A site built from helix, loop and an exposed strand poses a mixed chemical problem: a binder has to cover nonpolar side chains while accommodating the backbone groups and charges between them. Here the site belonged to a halobacterial output domain-containing protein from Halorubraceae, and the binder was a nanobody. Every structure and every effect on binding was computed, and none was measured.

The target sequence was MSVTATGHAESPSQAVVEAVAEREGVDPTDLTVPLYDAVDPEALDAVVQEALKYDDPSFRIEFRYYGYTISVSADGSVEVSETA

The starting nanobody was QVQLQESGGGLVQAGGSLRLSCAASGRTDSLNVMGWFRQAPGKEREFVTAIFWAGNLTNYADSVKGRFTISRDNAKNTAYLQMNSLKPEDTAVYYCAGDVGLRLSIGDEYDYWGQGTQVTVSS

Predicted structure:
Amino acid sequence: MSVTATGHAESPSQAVVEAVAEREGVDPTDLTVPLYDAVDPEALDAVVQEALKYDDPSFRIEFRYYGYTISVSADGSVEVSETA
Amino acid sequence: QVQLQESGGGLVQAGGSLRLSCAASGRTDSLNVMGWFRQAPGKEREFVTAIFWAGNLTNYADSVKGRFTISRDNAKNTAYLQMNSLKPEDTAVYYCAGDVGLRLSIGDEYDYWGQGTQVTVSS
């Protein structure tokens, strides 16, 4: 099952943390693995901000975080999935 | 339009280190992402790491975090994979991949691929 979060207006990195917390059923501050263990949050935010200027439909950043596969899309939306 | 050539593979003892290089030629100003995949015998090709050109956004497979480091040299149009603390399970053909879009993917959807370089880690 995957979860799509619409928090890109605040920041993509925050949206990732919030989407994973929702999937875990916990508050974001209760996550035991910080996002920076997987990716640099400032670098992630900068790349997505640049991509939004072009609205490139091929844009996608995928990485593993908290046991999930995280996908950040061109519109800043975040998908969380439990790929095997 | 873009050609990728890996080098630096070889035989190394467990616990050792090896550095792979991926030289890009042709229309390299269009590459935004470079990465490394690997394929062990009888297994599917798997993501190892990738780096986004416009920032230092890097991404590592869980199995290599803390041991492998991706870097690039823009002047040489070359990406490097520094592999430390090698284990026999790291034995595989390592492929360089490149993408011209703004896409840093863990899937094998990259635009360009090298021919691969063999890394063998002996116990």

Numbering ran sequentially along each chain, with no antibody scheme. At the outset, the binder's CDR2 lay against a nonpolar patch around the target's Val47, while CDR3 paired with the target strand around Glu62. Each mutant was compared with the reference, the best design up to that point.

The first mutant combined T58V and I106P. The binder's Thr58 had only grazed target Val39, whereas Ile106 packed against Glu62 and hydrogen-bonded to it through its own backbone. The double mutation was predicted to compromise affinity, and no reliable pose emerged. Proline has no amide hydrogen to donate, which may have mattered, although the two replacements were not separated.

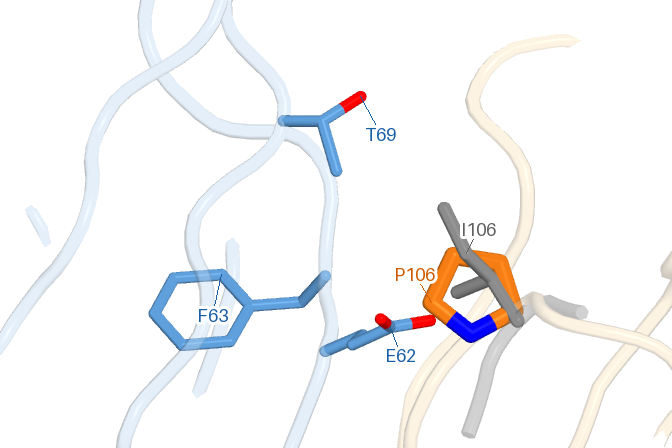
I106P is laid onto the earlier pose near target Glu62, Phe63 and Thr69, with the old side chain gray, the new one orange and target residues blue. Each close-up shows one of several predicted models, with close polar atoms joined by dashes; the text follows the consensus of the predictions, so the two can differ.

L102D came with I106F, again changing the residue against Glu62. Leu102 had packed on target Ala51 and Phe59 and shared a main-chain hydrogen bond with Arg60. This variant was predicted to leave the binder less able to bind, and its placement was uncertain. A carboxylate beside nonpolar residues or a rigid ring at 106 could each have been responsible.

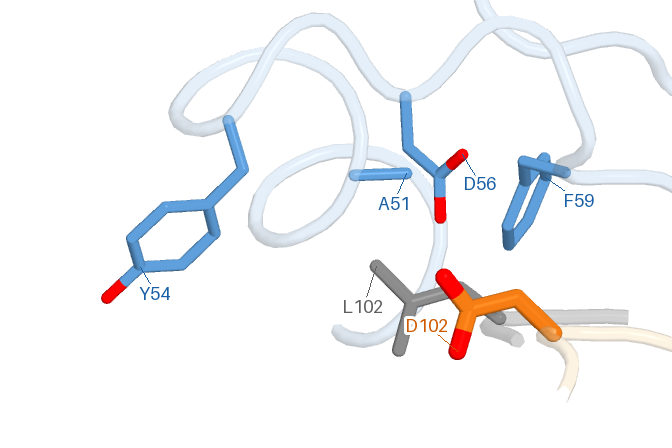
L102D is shown with target Ala51, Tyr54, Asp56 and Phe59.

E109Q neutralized a CDR3 glutamate that formed a salt bridge with target Arg60. The modelled hold on the target was essentially unchanged, and the reference stayed. Gln109 made no lasting contact, and the binder's Asn59 shifted its hydrogen bond from the backbone of target Glu62 to that of Ala38. The salt bridge was apparently worth little, as is common for exposed ion pairs.

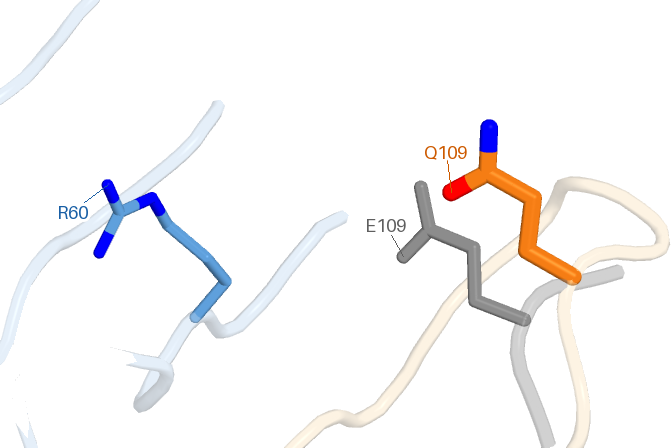
E109Q is shown with target Arg60.

G55M added a side chain at a CDR2 position that had no consistent contact with the target. When it was put into the binder, predicted affinity rose, and this mutant became the reference. Met55 lay across Ala46, Val47 and Glu50 of the target helix, and the binder's framework Asp62 gained a salt bridge to target Arg64. The flexible, nonpolar side chain probably covered helical surface that glycine had left bare.

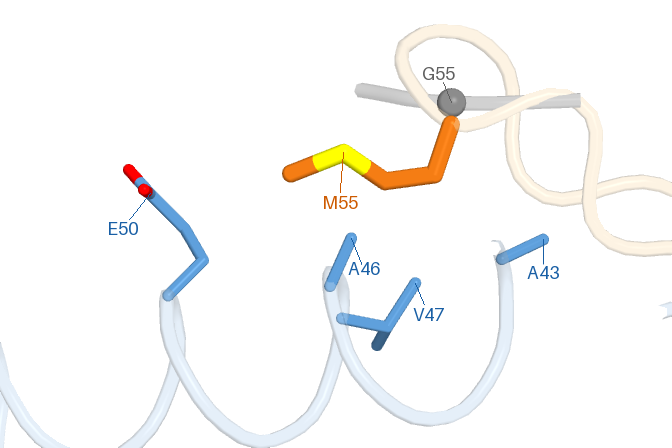
G55M is shown with target Ala43, Ala46, Val47 and Glu50.

L57M changed a CDR2 leucine nestled among target Val39, Ala43, Leu44, Val47 and Ile61. The prediction was that the binder might well bind less avidly, and Leu57 was kept. The mutant could not be placed with confidence. Since both residues are nonpolar, shape was the likelier issue, with branched leucine filling this hollow better than linear methionine.

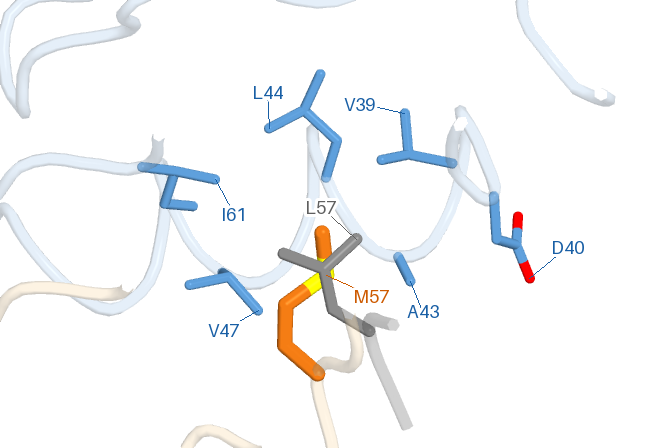
L57M is shown with target Val39, Asp40, Ala43, Leu44, Val47 and Ile61.

N56G and L102A shrank two side chains. The binder's Asn56 had brushed target Ala43, while Leu102 by now packed on Tyr54 and Phe59 and still bonded to Arg60. With both in place, the binder outperformed the reference in predicted binding and replaced it. Gly56 made no steady contact, but Ala102 kept the leucine's contacts and added a backbone hydrogen bond to target Asp56. The binder's Asn32 and Phe52 also reached Tyr54, and Arg103 reached target Ser58. The loops may have settled closer, though neither replacement could be credited alone.

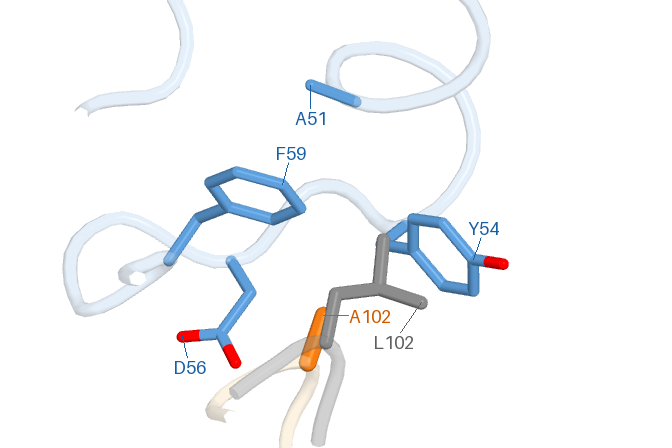
L102A is shown with target Ala51, Tyr54, Asp56 and Phe59.

G101H replaced a CDR3 glycine that lightly touched target Asp56. The mutation boosted computed affinity and was carried forward. His101 packed on Asp56, while Ala102 lost its contact with target Phe59 and its bond to Arg60. A compact polar ring may have suited the acidic loop, but with contacts traded in both directions, the gain was not fully explained.

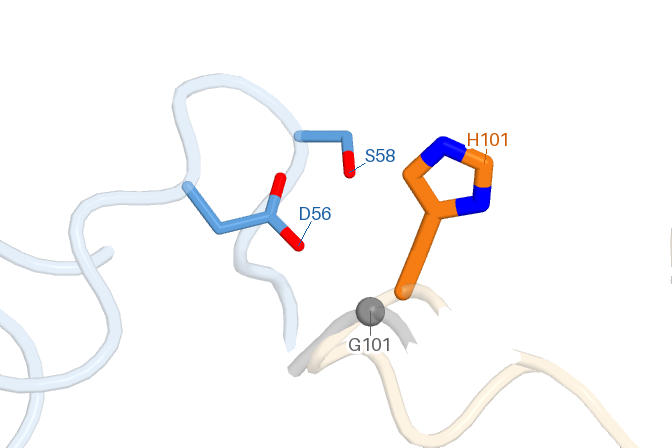
G101H is shown with target Asp56 and Ser58.

L104I and S105P altered the middle of the paired CDR3 segment. Leu104 had made main-chain hydrogen bonds with target Arg60 and Glu62 and packed on Ile61, and Ser105 had hydrogen-bonded to Glu62. The variant was predicted to be far less able to bind, with no credible pose. Proline could have distorted the pairing, and isoleucine could have fitted poorly beside Ile61.

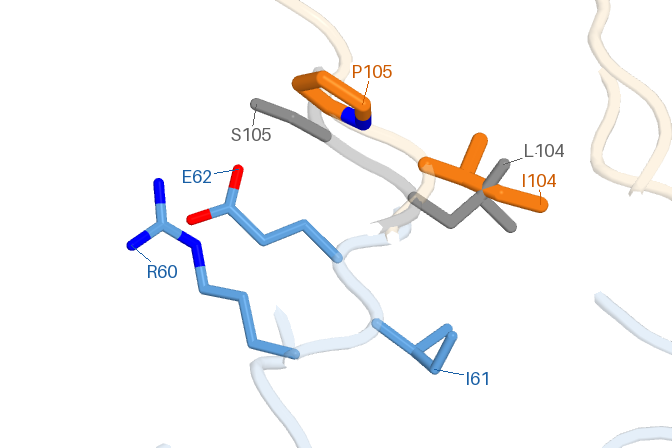
L104I and S105P are shown with target Arg60, Ile61 and Glu62.

T58E put a charge where the binder's threonine skimmed target Ala38 and Val39. The predicted hold stayed about the same, so the replacement was not adopted. Glu58 skimmed the same residues, suggesting that this position was too peripheral for the charge to matter.

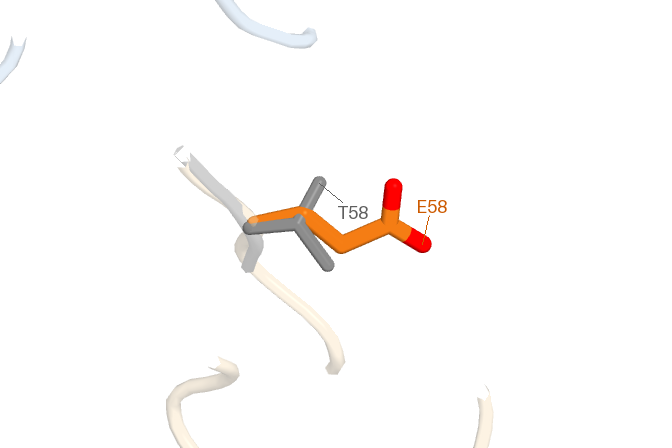
T58E is shown with no target residue close enough to be drawn.

S105D and I106Q changed two neighbours that both contacted target Glu62. When they were put into the binder, computed affinity fell steeply, and no dependable pose remained. Aspartate would have brought a like charge toward Glu62, and glutamine made a nonpolar contact polar, so either could have hurt.

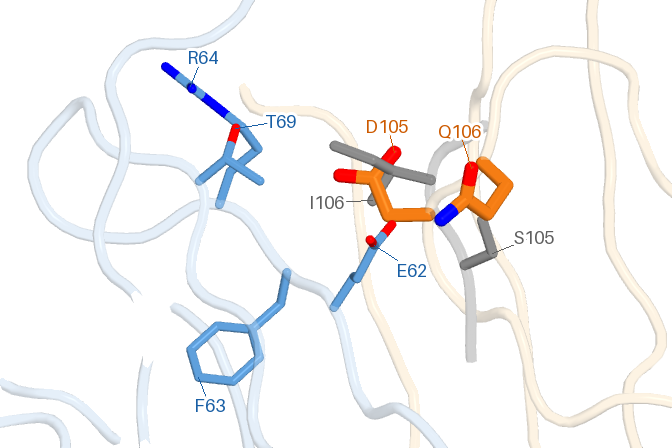
S105D and I106Q are laid onto the earlier pose near target Glu62, Phe63, Arg64 and Thr69.

I106S, on its own, shortened the side chain that packed on target Glu62. The model suggested that the binder might well bind far less avidly, and it offered no firm placement. Serine could in principle make the same backbone hydrogen bond, so the loss of nonpolar bulk was the likely cause.

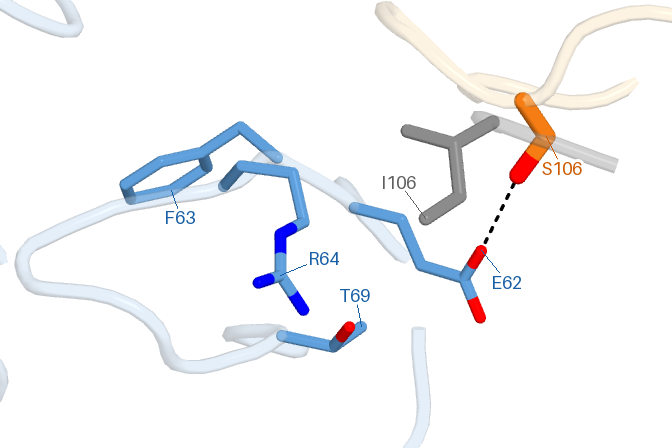
I106S is shown with target Glu62, Phe63, Arg64 and Thr69.

L104V with S105D replaced the leucine on target Ile61 and the serine bonded to Glu62. With these in place, the binder badly underperformed the reference in predicted binding, and its pose was unresolved. Shorter reach at 104 and charge repulsion at 105 were both plausible reasons.

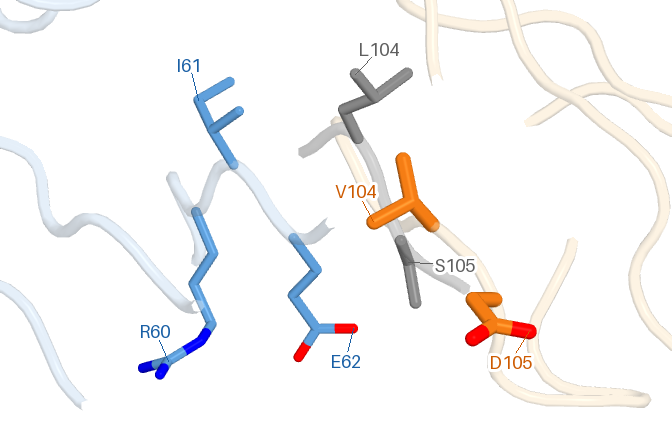
L104V and S105D are laid onto the earlier pose near target Arg60, Ile61 and Glu62.

F52A and N59M both fell in CDR2. The binder's Phe52 had packed on target Val47, Tyr54, Phe59 and Ile61, while its Asn59 bonded to the Glu62 backbone and touched Phe63. The pair severely compromised predicted affinity and left no trustworthy pose. It removed both a ring from a nonpolar cluster and a hydrogen-bonding amide, and the cost could not be apportioned.

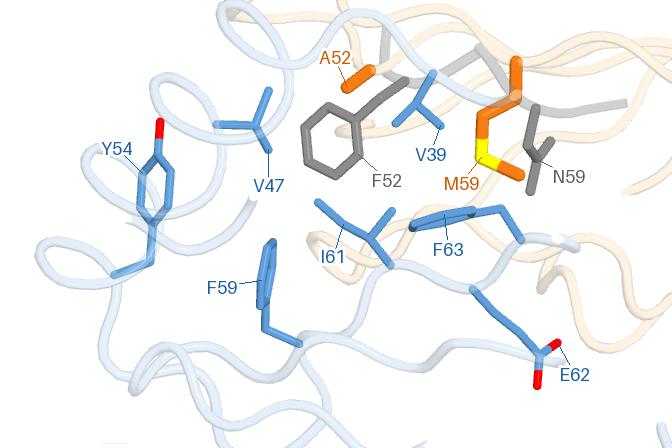
N59M and F52A are shown with target Val39, Val47, Tyr54, Phe59, Ile61, Glu62 and Phe63.

L104I was then made alone, exchanging the leucine on target Ile61 for its isomer. The variant was expected to leave the binder much less able to bind. Ile104 kept the main-chain bonds to Arg60 and Glu62 but no longer packed on Ile61, and Ser105 lost its bond to Glu62. Moving the branch closer to the backbone apparently spoiled the fit, which could account for the result with L104I and S105P without invoking proline.

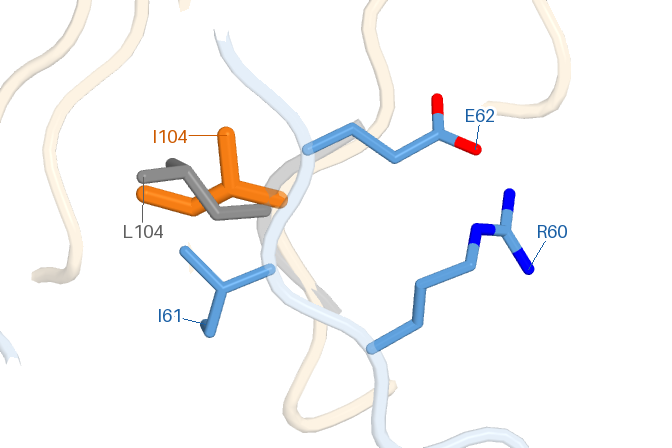
L104I is shown with target Arg60, Ile61 and Glu62.

H101Y enlarged the ring resting on target Asp56. The computed hold loosened sharply, and the binder had no well-defined position. Tyrosine may have been too long for the space beside this target loop.

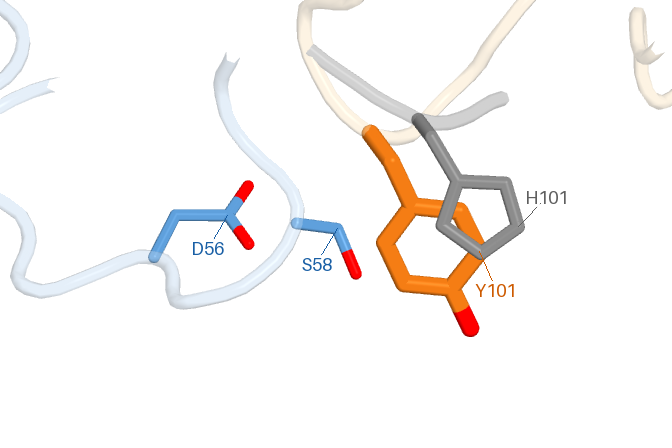
H101Y is shown with target Asp56 and Ser58.

H101Q exchanged the same histidine on Asp56 for a flexible amide. When it was put into the binder, predicted affinity dropped a long way. Gln101 merely grazed target Ser58. Ala102 regained its bond to Arg60, but the binder lost packing on target Tyr54, Phe63 and Arg64. Taken with tyrosine, this suggested that neither polarity nor aromaticity sufficed, and that histidine's particular size and shape mattered.

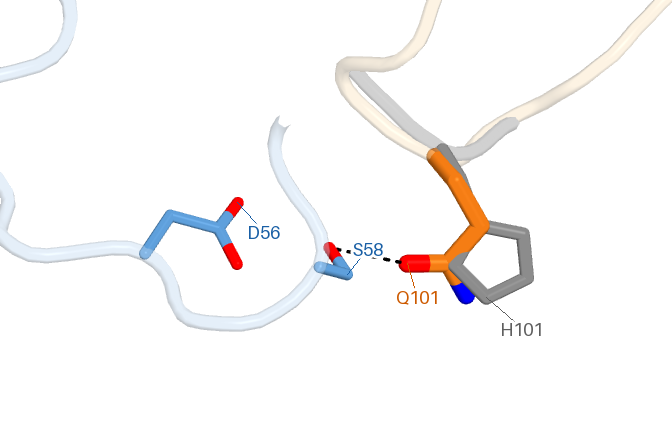
H101Q is shown with target Asp56 and Ser58.

R103W and L104N replaced an arginine that packed on target Ser58 and the leucine over Ile61. By prediction, the binder might well bind much less avidly, and no convincing pose was found. A polar amide against Ile61 was a likely liability, though the bulky tryptophan could also have contributed.

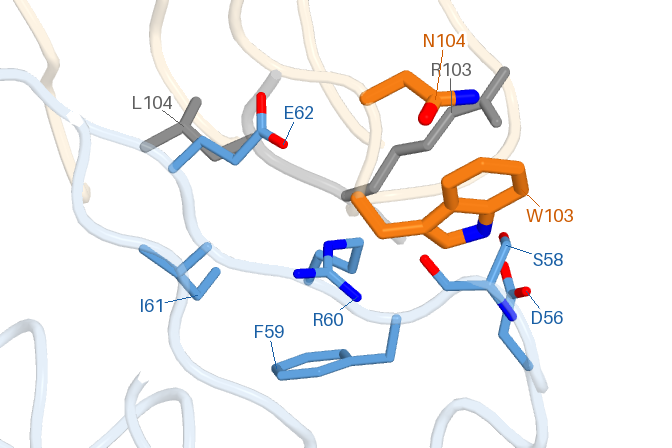
R103W and L104N are laid onto the earlier pose near target Asp56, Ser58, Phe59, Arg60, Ile61 and Glu62.

T58S and L104F changed the threonine skimming target Ala38 and Val39 and, again, the leucine on Ile61. With both in place, the modelled binding fell far short of the reference. Ser58 and Phe104 kept their predecessors' contacts, but the binder's Asn59 moved from the target's Glu62 backbone toward Ala38 and Val39, and packing on Tyr54 and Arg64 was lost. The larger ring may have nudged the binder out of position, although its effect was not isolated.

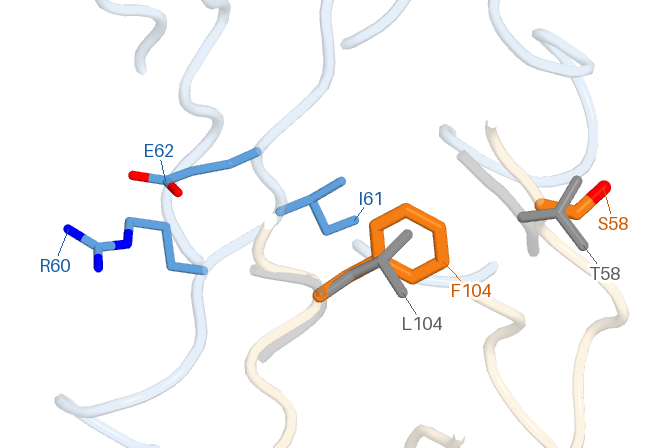
L104F and T58S are shown with target Arg60, Ile61 and Glu62.

F52W and I106M changed the ring among target Val47, Tyr54, Phe59 and Ile61, and the isoleucine on Glu62. The double mutation boosted predicted affinity and gave a new reference. Trp52 gave up Ile61 but kept the other contacts and added a hydrogen bond to Tyr54. Met106 retained the backbone bond and stretched across Glu62, Phe63 and Arg64, while Ser105 lost its bond to Glu62. The indole's donor and methionine's flexible nonpolar reach were both plausible contributors, and neither was tested alone.

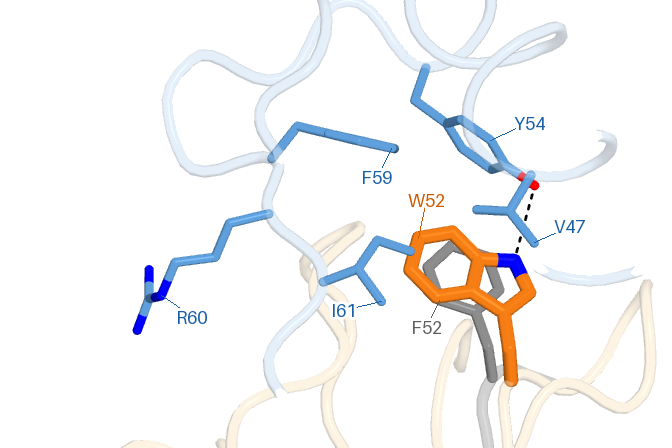
F52W is shown with target Val47, Tyr54, Phe59, Arg60 and Ile61.

That mutant was the best overall, carrying F52W, G55M, N56G, G101H, L102A and I106M. It had a confidently modelled interface and was predicted to bind far better than the starting design.

Its sequence was QVQLQESGGGLVQAGGSLRLSCAASGRTDSLNVMGWFRQAPGKEREFVTAIWWAMGLTNYADSVKGRFTISRDNAKNTAYLQMNSLKPEDTAVYYCAGDVHARLSMGDEYDYWGQGTQVTVSS

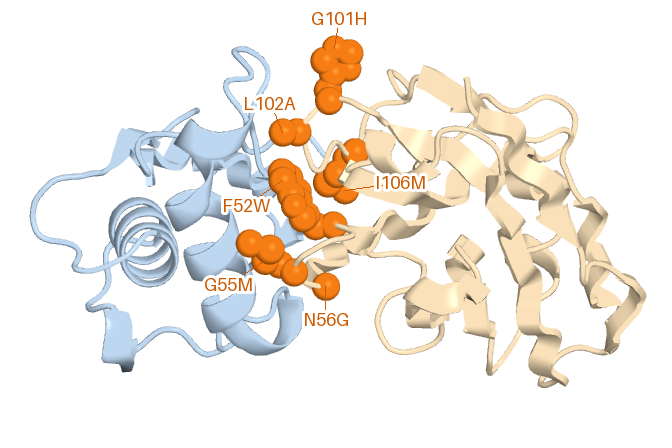
The whole final complex is shown with the target pale blue, the binder pale orange and the side chains that differ from the start as orange spheres.

The predictions favored a binder that covered the target's nonpolar patch with CDR2 and paired CDR3 with the backbone of Arg60 and Glu62. In CDR2, that meant leucine at 57 in the hollow, methionine at 55 on the helix and a large aromatic at 52 beside target Tyr54. In CDR3, it meant leucine at 104 over target Ile61 and a sizeable aliphatic side chain at 106, either isoleucine or methionine. Histidine was preferred at 101, although it made no steady contact in the final model, and alanine served at 102 alongside glycine at 56. The binder's positions 58 and 109 tolerated the single replacements tried.

The things to avoid were even conservative replacements at 57 and 104, serine at 106, and tyrosine or glutamine at 101. Proline or aspartate in the paired segment was also suspect, though seen only in double mutants. At the core of this site, the predictions asked for the right side-chain shape as well as nonpolar character.